# Shaping a nanobody against VS_2635

The target was UPF0149 protein VS_2635 from Vibrio atlanticus, and the binder was a 118-residue nanobody. All structures and binding effects here were predicted by computer, not measured in experiments.

Target sequence: MSETTLPDYLTVATELQSASLAVNPAEMHGLLTGMLSGGLNLADKSWQPLIFDYTNEGMGWPDRALTLAEATLKVTTSEITGSGMELSMLLPDEDASASLFDLADGVSDWINHFISGLGLVGAQLNKASDGTKEALADLEEMAKLGIDEDDDMEEQAQLLEHVIEHVKACALTIHAEFGARPSEDAAPTIH

Starting nanobody: EVQLVESGGGLVQPGGSLTLSCAASGFTISRALLAWYRQAPGKKRELVAGVGLFGRTTYMDSVKGRFTISRDNAKNSVYLQMNSLRAEDTAVYYCAAENRSGKLRRYWGQGTLVTVSS

The two are predicted to dock like this:
Amino acid sequence: MSETTLPDYLTVATELQSASLAVNPAEMHGLLTGMLSGGLNLADKSWQPLIFDYTNEGMGWPDRALTLAEATLKVTTSEITGSGMELSMLLPDEDASASLFDLADGVSDWINHFISGLGLVGAQLNKASDGTKEALADLEEMAKLGIDEDDDMEEQAQLLEHVIEHVKACALTIHAEFGARPSEDAAPTIH
Amino acid sequence: EVQLVESGGGLVQPGGSLTLSCAASGFTISRALLAWYRQAPGKKRELVAGVGLFGRTTYMDSVKGRFTISRDNAKNSVYLQMNSLRAEDTAVYYCAAENRSGKLRRYWGQGTLVTVSS
């Protein structure tokens, strides 16, 4: 897997469905990104039990699906801790086989699972700065977006692109406050 | 009913300054992405400046350093401070607001004319 790009959406969707997991690729990526932004430990595989509990009643994932989740997590970790401070989202692709409605649903799914991921790692959201609380409130509002089939579809597509960029900005703001820092925690403590 | 009402346009000499204001009613701008566009006669409407929810600003190249967009959520308003005006800045200026939740829509004001001439 390339460490510079997310796995293909349809490939991930196929493997999740074949594994009978009740998450889609946007939900999976939102969850992982929320966990990273909430302070997930970068040094071990502690993320796996969390997603097993949340998605599969504590049961592990089949190897192919887990390999894709790990590849996804590695790319996102590199993006949000890198010097560019960029974030890609794993979303349906309108140019391939997805509709604008599918893309909008993917954005909502991503946001809702991002917020769940913050909760899974125990981010202290009650003590967040005003800027981070604003980012969380904005995410909650954007999760309620929808596409109106009776309005201009091209305009709605452009507006959704603006929303996606704002979602990324909100996630990066939250990560800046609660995310683990790779340079300060080189040696994990074993109990 | 959503309304955006621009004000502050007028005739100004080259090198002068002008402040455009846009007051919103029927919705709260704190939940919107805000922008100023302009349209000169015979040309396409073009983005001049934008401001996101965290105050991140964008500007077209020809206005960088001369124009400043700002938002005031408490007054439900957005502003464009225009300094060092040039004849090329002559246009109708439009305020725009873009929903980020519910049904995605862009709302436009009616425009305010800015004329830069000696």

Numbering is sequential along each chain, with no antibody scheme, so any residue above 118 is the target's.

The starting design sat against an acidic, mostly helical surface. Its first binding loop, CDR1, placed L33 on target H162, while CDR2 laid L53 and F54 around target H166. CDR3 covered target L159 with L104 and formed salt bridges through R100, K103 and R105.

## 1. R100F

In CDR3, R100 formed a salt bridge with target D138 and rested on M142. Against the starting design, R100F was predicted to bind better, and it became the current lead. The phenylalanine lay across target D138, E141 and M142, suggesting that broad coverage was worth more here than a charge pair.

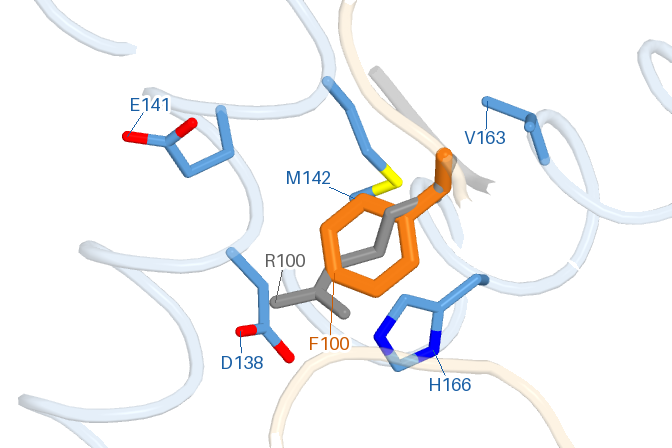
R100F near target D138, E141 and M142, with the old side chain gray, the new one orange and target residues blue. Throughout, dashed lines are the polar contacts of just the one model drawn; the text counts only contacts that most of the models share.

## 2. L53P

L53 in CDR2 leaned on target D138 and H166. L53P appeared highly beneficial to predicted binding and was kept. Proline retained the H166 contact, while binder R31, L33 and L47 gained contacts with target E134, V163 and H162, respectively. Because proline restricts the backbone, it may have favored a better-fitting loop shape.

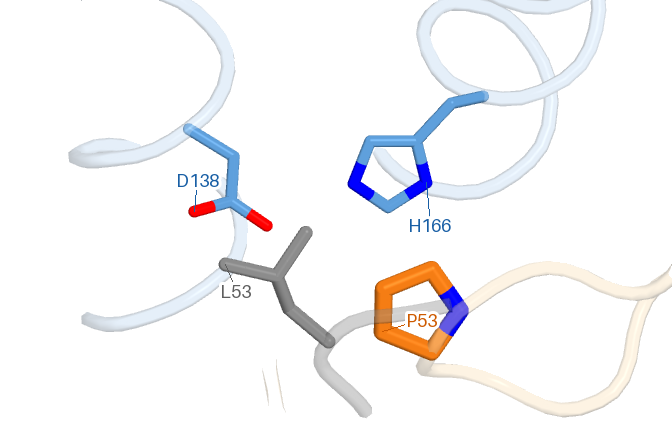
L53P beside target D138 and H166.

## 3. R56A

CDR2's R56 paired with target E165, hydrogen-bonded to the target backbone at M85 and E165, and lay against A169 and the like-charged K168. Here's what R56A did to this binder: it lowered predicted affinity, so it was dropped. The nanobody shifted, bringing alanine to target A135 and D138. A methyl group probably could not make up for arginine's reach.

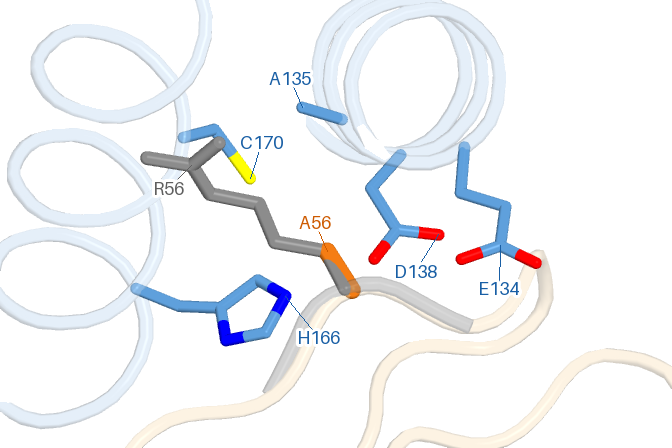
R56A near target A135 and D138, with the old binder overlaid on the new pose.

## 4. R56Y, E98N and L104W

This design changed R56, the partner of target E165, along with CDR3's E98, which touched target L159 and H162, and L104, which touched L145 and L159. Compared with the current lead, predicted binding was far worse, and none was kept.

In a shifted pose, Y56 met target E161, H162 and E165, and W104 added V163. N98 only grazed L159 and lacked glutamate's hydrogen bond to H162. That loss may have mattered, but the mutations' effects could not be separated.

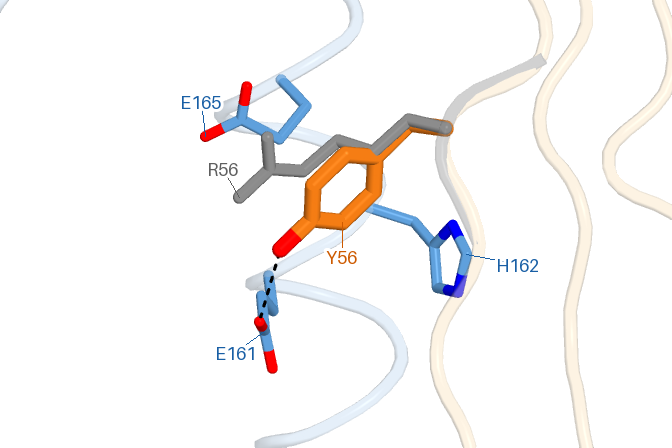
R56Y near target E161, H162 and E165, with the old binder overlaid on the new pose.

## 5. G102I

G102 in CDR3 just brushed target L145. G102I appeared strongly detrimental to modelled binding and was discarded. Isoleucine made no closer contact, and binder L33 lost target V163 and H166. The loop may have needed backbone angles that glycine adopts easily and a branched residue resists.

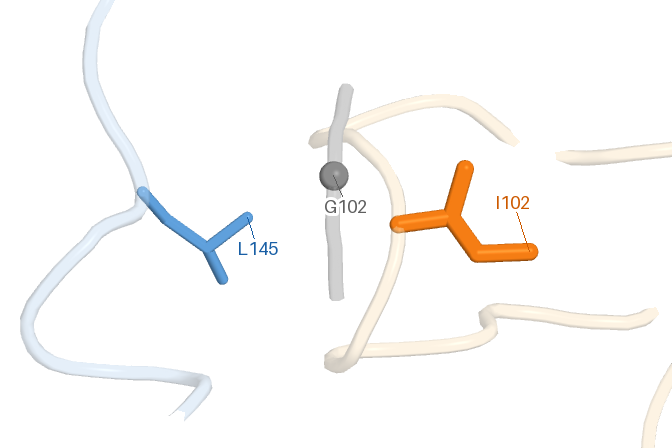
G102I beside target L145.

## 6. F54S

CDR2's F54 nestled among target E134, A135, H166 and C170. The effect of F54S was to lower predicted affinity, leaving the current lead in place. The pose moved, and serine hydrogen-bonded to target D138 and the E134 backbone. Those bonds apparently did not repay the ring's lost nonpolar contacts.

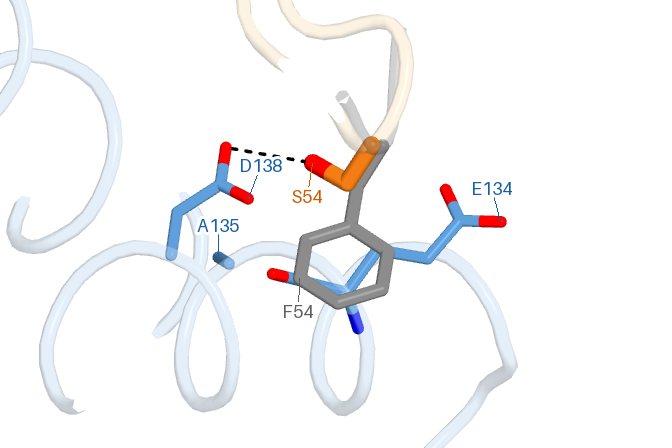
F54S near target E134, A135 and D138, with the old binder overlaid on the new pose.

## 7. F54S, R56M and K103N

F54S returned alongside R56M and CDR3's K103N. Beforehand, F54 covered the patch around target A135 and C170, while R56 and K103 formed salt bridges with target E165 and D148, respectively. Against the current lead, the trio was predicted to bind better, and all were carried forward.

The nanobody resettled, with S54 hydrogen-bonded to target D138 and N103 to D151. M56 stretched over target A135, H166, A169, C170 and T173. Methionine plausibly took over the patch that phenylalanine vacated, which would explain why F54S fared differently here, though K103N could also have contributed.

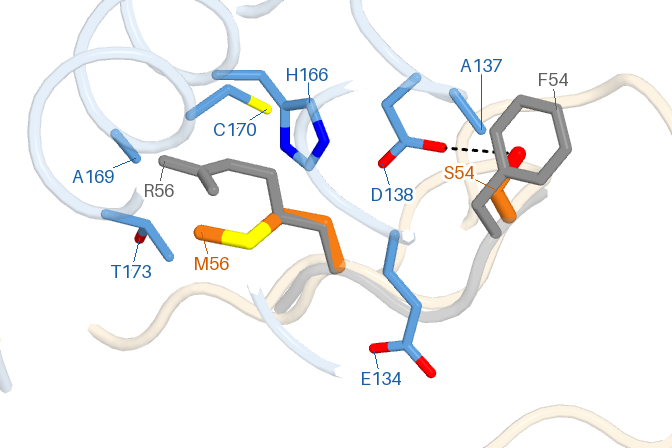
R56M and F54S near target D138, H166, A169 and C170, with the old binder overlaid on the new pose.

## 8. M56L, N103D and R105K

M56 spanned its largely nonpolar patch, while N103 and R105 both engaged target D151. Together, M56L, N103D and R105K appeared detrimental to predicted binding and were dropped. K105 preserved the D151 salt bridge, but L56 missed target A135 and T173, and D103 sat beside target D148. Reduced coverage and repulsion between acids were both plausible causes.

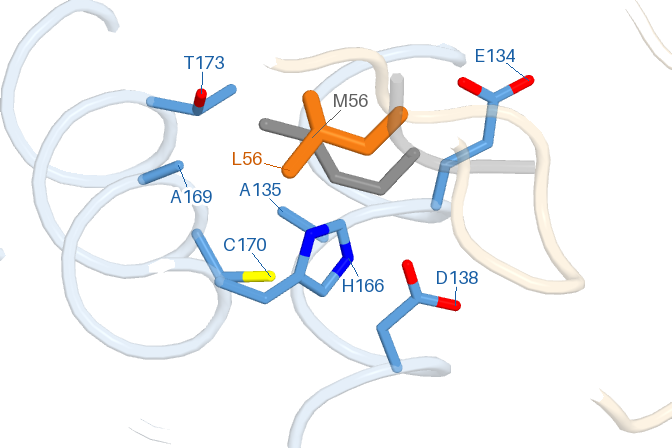
M56L among target A135, H166, A169, C170 and T173.

## 9. T58E

T58 in CDR2 made only glancing contact with target H166 and A169. Here's what T58E did: it sharply lowered predicted affinity, so threonine stayed. Glutamate hydrogen-bonded to target H162, while the binder's framework residue Y37 lost its own bond to that histidine. The longer side chain may have disrupted an existing fit.

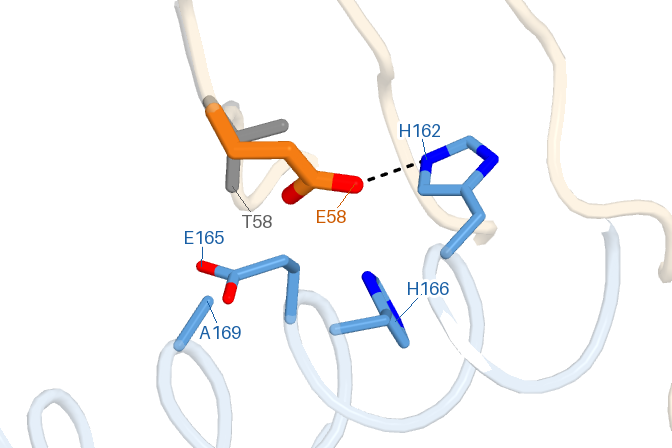
T58E near target H162, H166 and A169, with the old binder overlaid on the new pose.

## 10. G52Y

CDR2's G52 scarcely reached target D138 and H166. Relative to the current lead, G52Y was predicted to bind far worse and was set aside. Tyrosine pressed against both residues, but binder L33 lost target M142, H162 and H166. The bulky ring probably wedged neighboring surfaces apart.

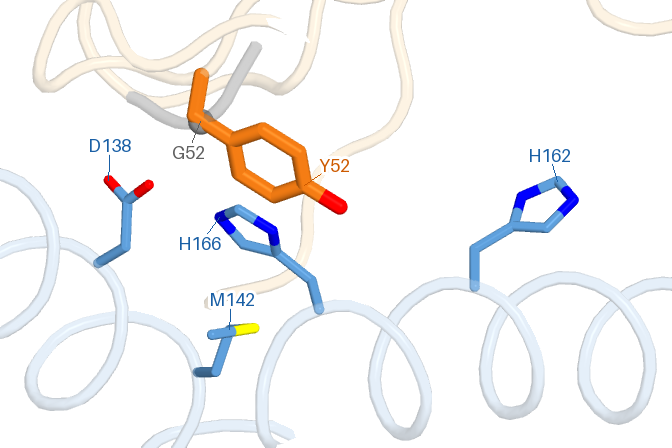
G52Y among target D138, M142, H162 and H166.

## 11. S54V

S54 touched target E134 and A137 and hydrogen-bonded to D138 through both side chain and backbone. S54V appeared inconsequential for predicted binding, so serine remained. Valine kept the packing and the backbone bond, and also rested on D138. In this setting, serine's hydroxyl seemed dispensable.

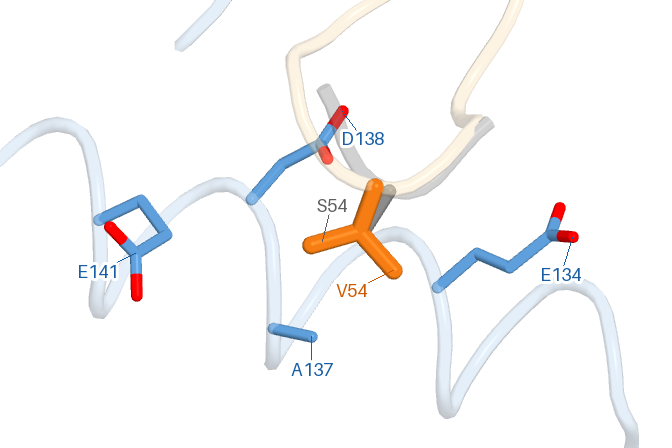
S54V beside target E134, A137 and D138.

## 12. R31D, F100L and R105K

CDR1's R31 paired with target E141, close to the like-charged K144. F100 lay on target E141 and M142, and R105 paired with D151. What these mutations did together was greatly lower predicted affinity, and none was retained.

D31 had no lasting target contact, L100 touched target M142, L159 and V163, and K105 kept the salt bridge. Losing the E141 pairing or the aromatic ring could have been responsible, but this design isolated neither.

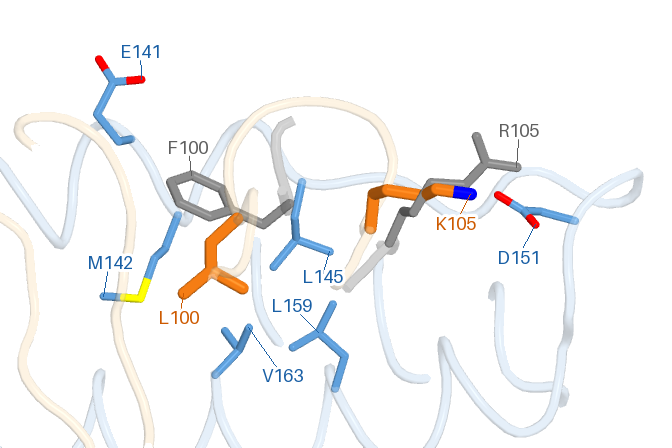
F100L and R105K with target E141, M142, D151, L159 and V163.

## 13. F100M

Besides covering target E141 and M142, F100 shared a backbone hydrogen bond with G146. Against the current lead, F100M was computed to bind far worse and was rejected. Of those partners, methionine kept only M142. Being hydrophobic was apparently not enough, and the flat, rigid ring may have helped position the loop.

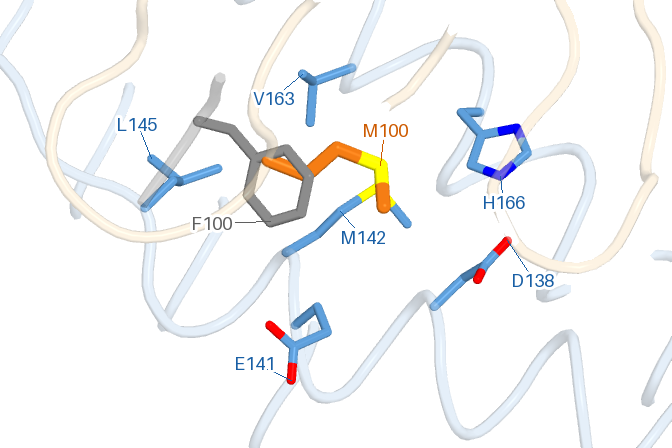
F100M near target D138, E141, M142 and L145.

## 14. T58Q

This mutation replaced T58, at the fringe of target H166 and A169, with uncharged glutamine. T58Q appeared very detrimental to predicted binding and was not adopted. Glutamine touched target E165 and hydrogen-bonded to H166, yet binder Y37 again lost its bond to H162. Since glutamate also fared badly, length or shape was a likelier problem than charge alone.

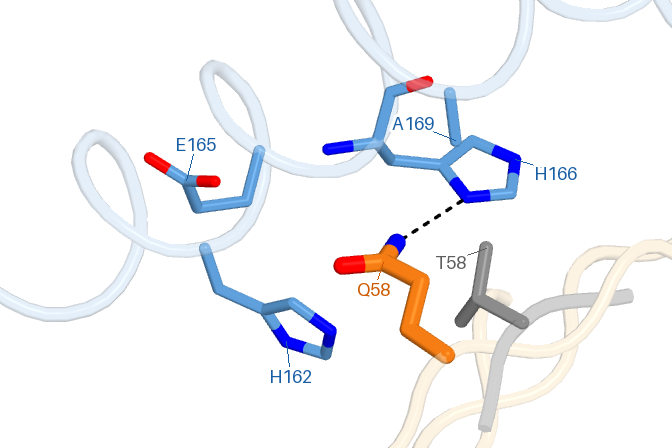
T58Q near target H162, E165, H166 and A169.

## The final design

The best design came from step 7 and carried L53P, F54S, R56M, F100 in place of R100, and K103N. It was predicted to bind far better than the start, with a confidently modelled interface.

Final nanobody: EVQLVESGGGLVQPGGSLTLSCAASGFTISRALLAWYRQAPGKKRELVAGVGPSGMTTYMDSVKGRFTISRDNAKNSVYLQMNSLRAEDTAVYYCAAENFSGNLRRYWGQGTLVTVSS

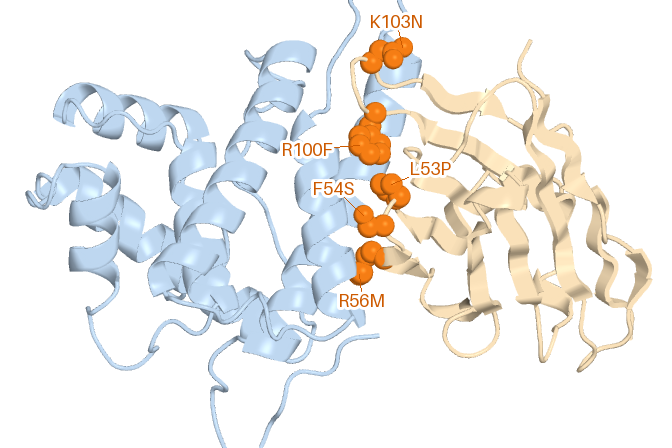
The final complex, with the target pale blue, the binder pale orange and side chains that differ from the start as orange spheres.

## What this target wants from a binder

Despite the site's acidity, the predictions favored covering its helices with well-fitted nonpolar side chains. Phenylalanine at binder position 100 suited target E141 and M142 better than arginine or methionine did. In CDR2, they favored proline at 53 and a combination that put methionine at 56 across the patch around target H166 and C170. With that methionine present, either serine or valine served at 54.

Around this core, binder L33, Y37, L47 and E98 gathered on target H162, and L104 covered target L159 and L160. Binder R31, R105 and R106 supplied positive partners for target E141, D151 and E155, while neutral N103 also bonded to D151. None of these supporting positions was tested alone.

The predictions argued against bulky replacements for binder G52 and G102, long polar side chains at 58, and shrinking 54 or 56 without something to take over their contacts. More tentatively, they disfavored an acid facing target D148. A new hydrogen bond was often a poor trade when the surrounding contacts gave way.